User: An arginine on one strand of small nuclear ribonucleoprotein G, a spliceosomal protein, sits amid a patch of greasy and acidic residues. That patch is the target for a nanobody.

Target sequence: MAWLPVAEKAPLFPLSRLPRFMDKKLSLKLNGGRHVQGILRGFDPFMNLVIDECVEMATSGQQNNIGMVVIRGNSIIMLEALERV

Starting nanobody: QVQLVESGGGLVQPGGSLRLSCAASRSIDSSYWMGWYRQAPGKERESVASHSLSSFIRYADSVKGRFTISRDNAKNTVYLQMNSLKPEDTAVYYCTTVSVDAPGASWGQGTQVTVSS

Backbone model:
Amino acid sequence: MAWLPVAEKAPLFPLSRLPRFMDKKLSLKLNGGRHVQGILRGFDPFMNLVIDECVEMATSGQQNNIGMVVIRGNSIIMLEALERV
Amino acid sequence: QVQLVESGGGLVQPGGSLRLSCAASRSIDSSYWMGWYRQAPGKERESVASHSLSSFIRYADSVKGRFTISRDNAKNTVYLQMNSLKPEDTAVYYCTTVSVDAPGASWGQGTQVTVSS
């Protein structure tokens, strides 16, 4: 089966699909033009996400390692799996 | 600012069991994601088990059916029950936590688990 990334707007993303993304690398578009990538380790019903090995993709092209963080659900504009789901 | 202290590590024979504890320095509630990681010599640290913000429990494939994560919020403690231990489980085990209000993760100092005959 071919690997296919999934990109969806966060407000329309059903919570029932999040378990399938556990331990998968995600790309997250956040408000304020911010872009991060990391591994999904946990979530709650409000789409607050625990992201491990989180890297912020600066507009300069520089990648800033920020470690393990919670991304607040209300900050997420779009999410995409970078690995097979 | 949560400080985490792991305990319960040691030397055990293959097939044996250990129970790891992770005591938190402050009250932890369901808003705290709690995780166990491990690092063997020469390897990258890897996720073992976690107890999510909403009680979702997750295990690495290599430990499913053998390890059980649990938490006791009254004691501010997270546990990792490790059964059917194998030599490849030998590592330093770390407890970690993050919450929606925390600026980043807190990590314990680690506890050594050695599985050897």

How do they meet?

Model: All structures and binding outcomes here are predictions, with no experiment behind them. Numbering runs sequentially along each chain. The arginine is target Arg41, whose backbone hydrogen-bonds to the binder's Trp33 in CDR1. CDR2 lies along target Met22, Asp23, Phe43 and Asp44, while CDR3 reaches target Asn48, Val50, Met68, Val70 and Arg72. Each mutant changes the binder and is compared with the reference, the best design so far.

User: What does Leu53Phe/Arg58Tyr do in CDR2?

Model: Predicted binding is improved, and this becomes the reference. Leu53 touched only target Asp44, whereas Phe53 also reaches Phe43 and Val50. Tyr58 stays against target Met22 and Asp23, trading a salt bridge to Asp23 for a hydrogen bond and removing a positive charge near Arg41. Binder Ser50 and Ser52 gain hydrogen bonds to the target backbone, though Ser54 loses its own. Either change could be responsible.

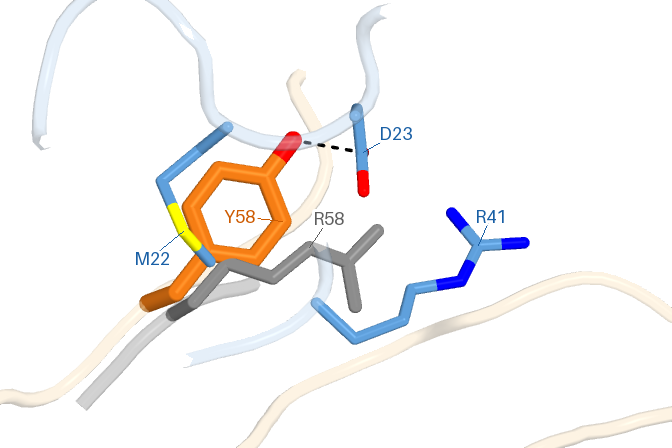
Arg58Tyr beside target Met22, Asp23 and Arg41, with the old side chain gray, the new one orange and target residues blue. In every panel, a dashed line is a polar contact in that particular model; the text goes by what most predictions agree on, which may be fewer bonds.

User: And Phe53His/Tyr58His?

Model: Predicted binding is essentially unchanged, so the reference stays. His53 keeps only target Asp44, and His58 still touches Met22 and hydrogen-bonds to Asp23. Flat rings may be enough to offset the thinner packing.

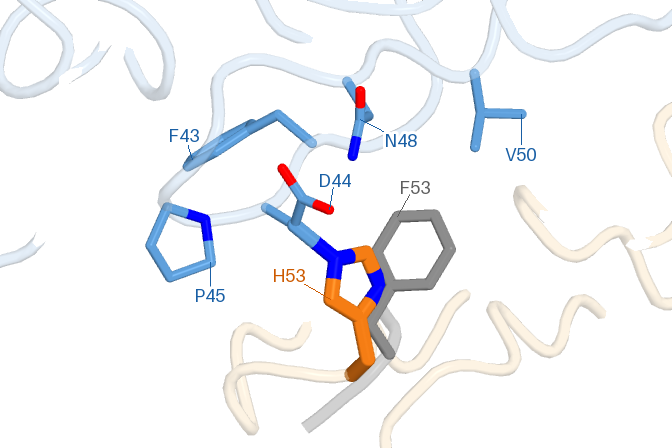
Phe53His with target Phe43, Asp44 and Val50.

User: What about Ser52Asp, also in CDR2?

Model: It brings a large predicted loss. The binder's new aspartate rests against target Phe43 but lacks serine's hydrogen bond to that backbone. A negative charge probably fits poorly in such close quarters.

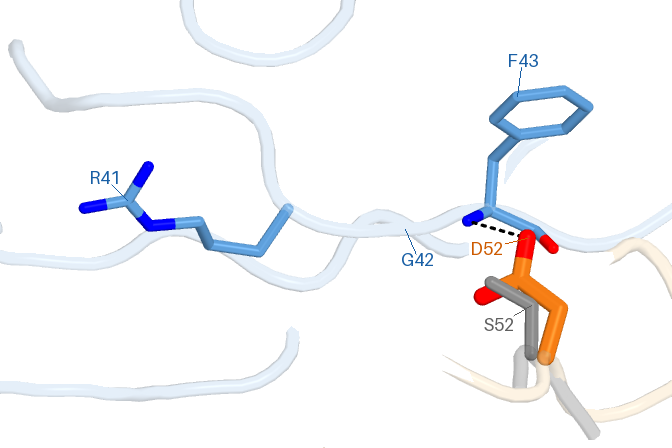
Ser52Asp near target Arg41, Gly42 and Phe43.

User: How does Tyr58Phe compare?

Model: Predicted affinity holds about level, and Tyr58 is retained. The hydrogen bond to target Asp23 goes, while the ring still lies against Met22 and Asp23. The hydroxyl therefore seems dispensable.

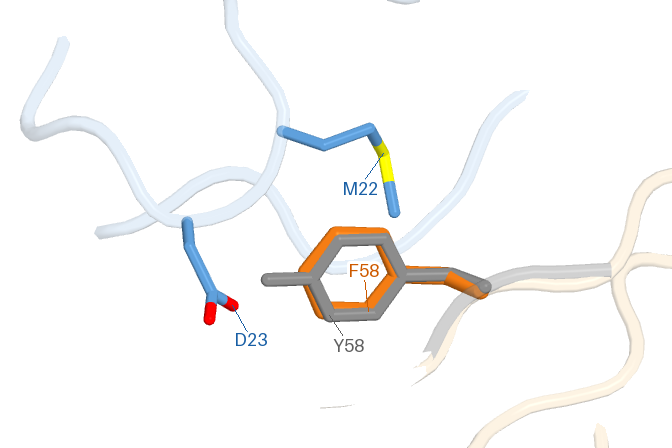
Tyr58Phe beside target Met22 and Asp23.

User: What happens with Phe53Ile/Phe56Thr?

Model: Predicted binding is sharply reduced, and the binder has no reliable placement. In the reference, CDR2's Phe56 covers target Pro19, Met22 and Phe43, next to the surface under Phe53. Removing both rings plausibly strips away too much hydrophobic contact.

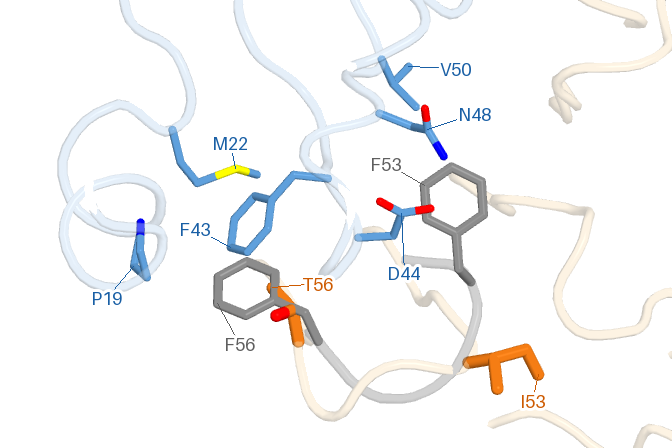
Phe53Ile/Phe56Thr laid onto the reference pose, with target Pro19, Met22, Phe43 and Val50.

User: And Phe53Val/Ser99Leu, spanning CDR2 and CDR3?

Model: Predicted affinity is much lower. Val53 only grazes target Asp44, and Leu99 finds no lasting partner where serine brushed Val70. The binder shifts, losing Ser52's hydrogen bond. Valine may be too short, though its effect is not isolated.

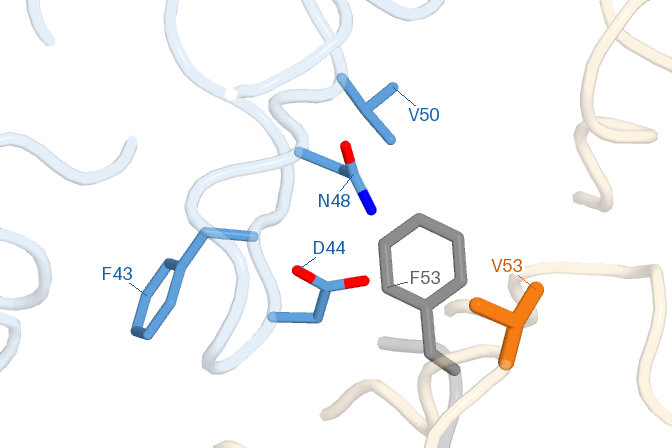
Phe53Val with target Phe43, Asp44 and Val50.

User: What of Phe53Met/Val98Arg?

Model: The predicted loss is large. Met53 keeps target Phe43 and Asp44 but misses Val50. In CDR3, Val98 nestled among target Val50, Met68 and Val70, while Arg98 touches only Val70. That greasy patch probably disfavors a charge, though both changes give up packing.

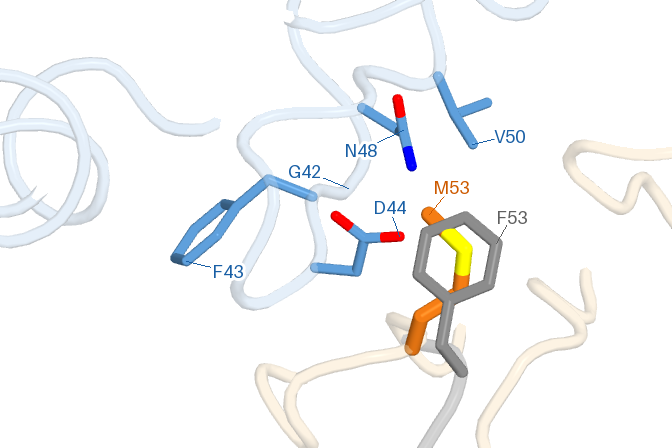
Phe53Met near target Phe43, Asp44 and Val50.

User: What does Val100Leu do in CDR3?

Model: It gives a predicted gain and is carried into the reference. Valine touched target Asn48 and Val70. Leucine keeps Asn48, leaves Val70 and adds a backbone hydrogen bond with Arg72, while the binder's framework Tyr37 settles against target Arg41. The longer side chain may seat the loop better.

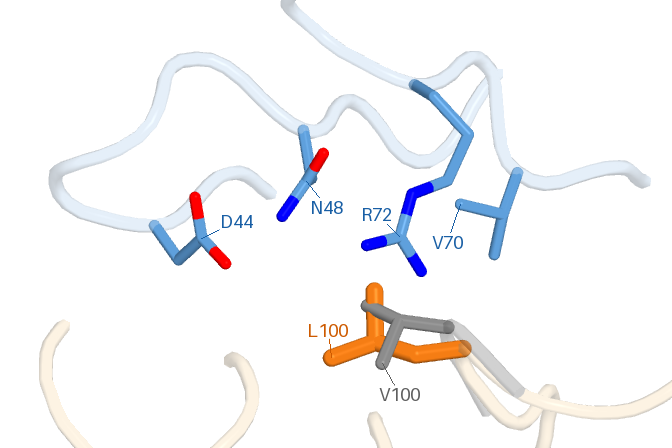
Val100Leu with target Asn48, Val70 and Arg72.

User: And Ser52Met/Leu100Glu?

Model: Predicted binding is greatly reduced. Met52 replaces serine's backbone bond with packing against target Phe43, Asp44, Asn48 and Val50, and Glu100 has no stable contact. The binder moves, breaking hydrogen bonds from its Trp33 to target Arg41 and its Tyr37 to target Asp52. Methionine's bulk may push the chains out of register.

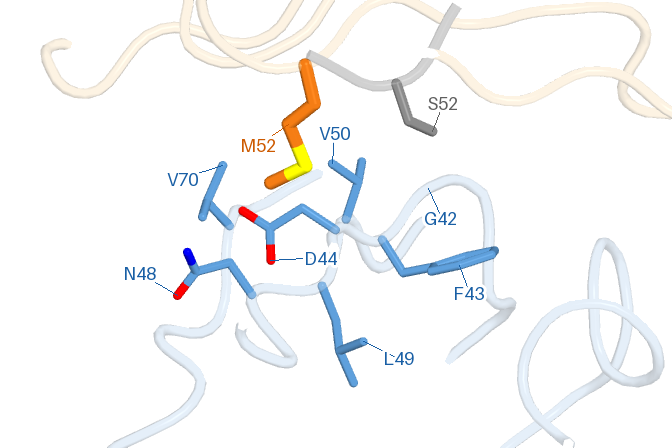
Ser52Met among target Phe43, Asp44, Asn48 and Val50.

User: How about Val98Ile/Leu100Glu?

Model: There is no clear predicted change, and the reference stands. Ile98 adds target Val69 to valine's partners, and Glu100 forms a salt bridge with Arg72. However, the pose moves and binder Trp33 loses its bond to target Arg41, so the effects may cancel. Glutamate's acceptability here casts suspicion on Met52 in the previous mutant.

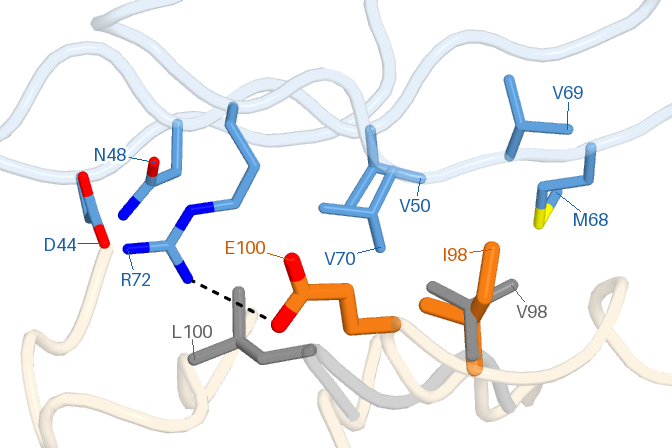
Val98Ile/Leu100Glu with target Val50, Val69 and Arg72.

User: What comes of Ser50Gly/Gly104Leu?

Model: Predicted affinity drops steeply. In CDR2, Gly50 cannot make serine's hydrogen bond to the target Arg41 backbone. In CDR3, Leu104 meets target Val69 where glycine skimmed Met68. The binder is displaced, and its Trp33 and Tyr37 lose their bonds to Arg41. The missing hydroxyl or the added bulk could be the cause.

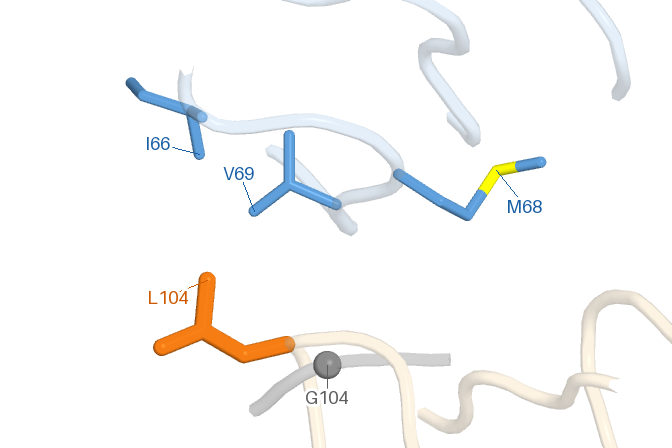
Gly104Leu near target Ile66, Met68 and Val69.

User: And Phe53Ile/Ser99Thr?

Model: This is a large predicted loss. Ile53 keeps target Asp44 but loses Phe43 and Val50, while Thr99 brushes Val70 just as serine did. That makes the missing ring the likelier cause.

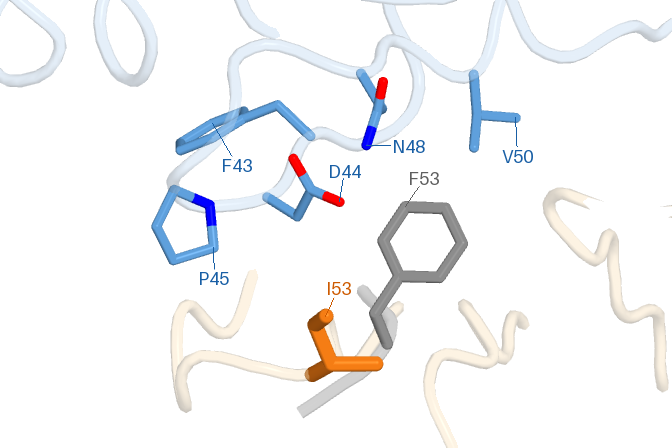
Phe53Ile with target Phe43, Asp44 and Val50.

User: What about Phe53Tyr/Tyr58Ser?

Model: Predicted binding is much reduced. Tyr53 lies against target Asp44 and Pro45, losing Phe43 and Val50. Ser58 preserves the hydrogen bond to target Asp23 but gives up the packing there and on Met22. Ring contact may matter more than that bond, although the changes cannot be separated.

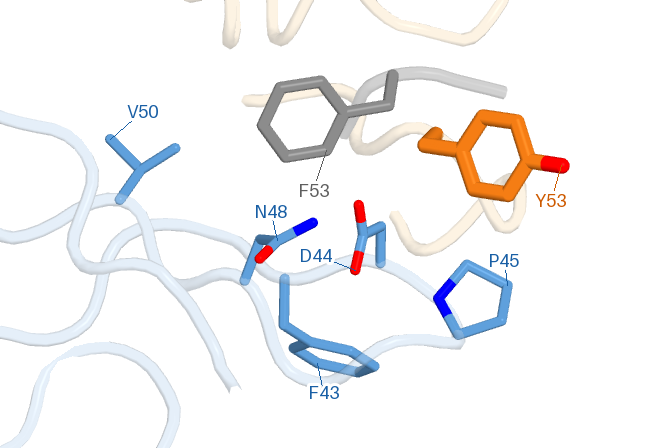
Phe53Tyr near target Phe43, Asp44, Pro45 and Val50.

User: How does Phe53Tyr/Phe56Tyr fare?

Model: Predicted affinity is far lower, with no dependable binding pose. Both phenylalanines covered target Phe43 and nearby hydrophobic residues, where added hydroxyls may lack room or partners.

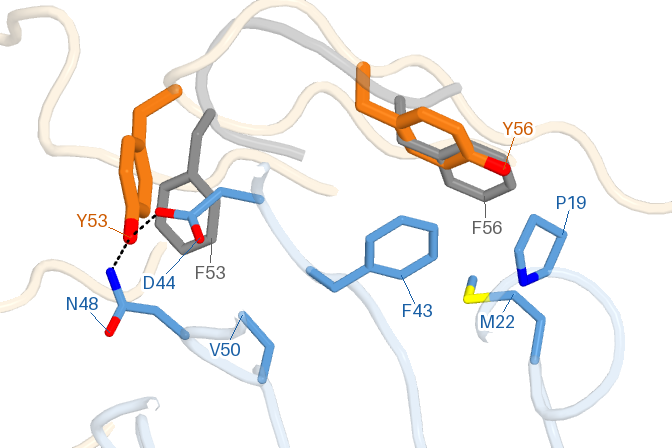
Phe53Tyr/Phe56Tyr with target Pro19, Met22, Phe43 and Val50.

User: And Phe53Leu/Tyr58Phe?

Model: Predicted binding falls a long way. Leu53 still touches target Phe43, Asp44 and Val50, and Phe58 loses only the hydrogen bond to Asp23, so the contacts explain little. Because Tyr58Phe alone was neutral on an earlier reference, leucine is the likelier cause, perhaps fitting less well than a flat ring.

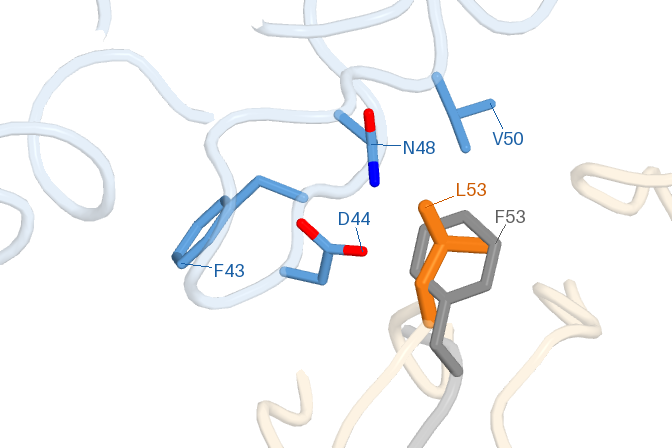
Phe53Leu beside target Phe43, Asp44 and Val50.

User: What does Trp33Phe do in CDR1?

Model: Predicted binding is reduced. Phenylalanine keeps target Arg41 and Val50 and adds Gly42, but loses Met68 and the hydrogen bond to the Arg41 backbone. Tryptophan's larger ring and its NH donor probably both help.

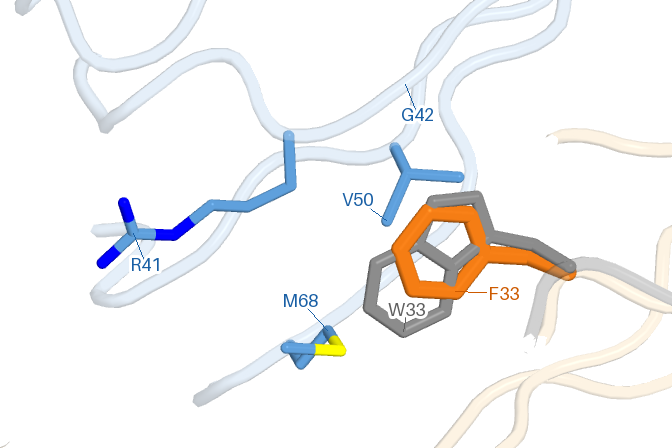
Trp33Phe with target Arg41, Gly42, Val50 and Met68.

User: And Val98Ile/Leu100Tyr?

Model: Predicted affinity is higher, and this becomes the reference. Ile98 again extends to target Val69. Tyr100 lacks leucine's backbone bond with target Arg72, but lies against Asp44, Asn48 and Arg72 and hydrogen-bonds to Asp44. Since Ile98 with Glu100 was neutral, tyrosine appears to suit this polar edge better than glutamate. Isoleucine's own contribution remains unknown.

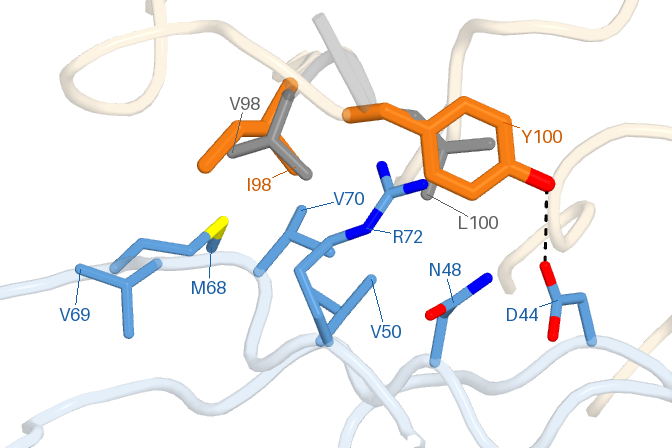
Val98Ile/Leu100Tyr with target Asp44, Asn48, Val69 and Arg72.

User: What about Ser99Arg/Ala105Phe in CDR3?

Model: A large predicted loss follows. Arg99 skims target Val70 much as serine did, and Phe105 gives up alanine's contact with Met68. Binder Tyr100 also parts from target Asp44, suggesting that the extra bulk rearranges the loop.

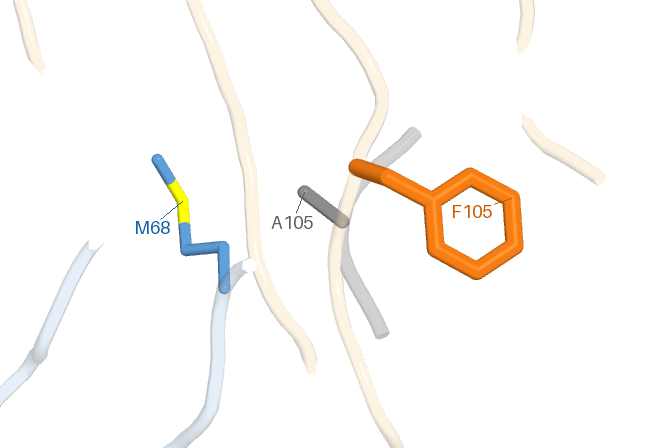
Ala105Phe near target Met68.

User: Which design is best overall?

Model: The one carrying Leu53Phe/Arg58Tyr/Val98Ile/Val100Tyr. Its predicted binding is greatly improved over the start, and its interface is modelled with confidence.

Final nanobody: QVQLVESGGGLVQPGGSLRLSCAASRSIDSSYWMGWYRQAPGKERESVASHSFSSFIYYADSVKGRFTISRDNAKNTVYLQMNSLKPEDTAVYYCTTISYDAPGASWGQGTQVTVSS

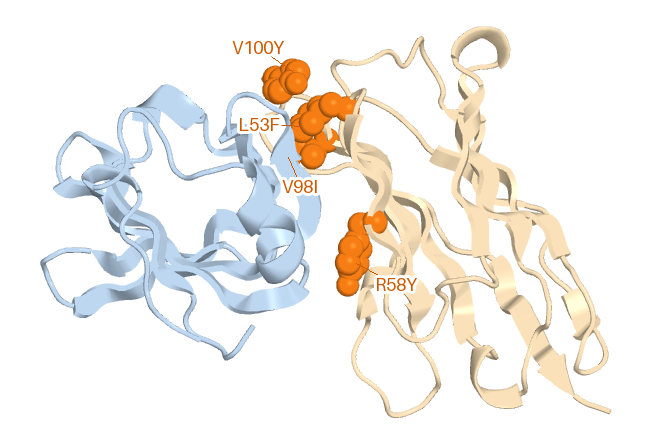
The final complex, with the target pale blue, the binder pale orange and side chains that differ from the start as orange spheres.

User: So what does this target want from a binder?

Model: The predictions favor hydrogen bonds to its strand backbone, surrounded by close packing. Binder Trp33 and Ser50 bond to the backbone of target Arg41, with Tyr37 holding the same residue, and Ser52 bonds to the backbone of Phe43.

In CDR2, they favor phenylalanine at binder positions 53 and 56, over target Phe43 and its neighbors, although His53 is tolerated alongside His58. Position 58 takes an uncharged ring against target Met22, with the hydroxyl optional. In CDR3, they favor valine or isoleucine at 98 for the target's Val50, Met68 and Val70 patch, and tyrosine at 100 to span target Asp44, Asn48 and Arg72.

They argue against aspartate at binder position 52 and phenylalanine at 33. On the weaker evidence of paired changes, they also disfavor aliphatic residues or tyrosine at 53, methionine at 52, glycine at 50, arginine at 98, and bulk at 99, 104 or 105.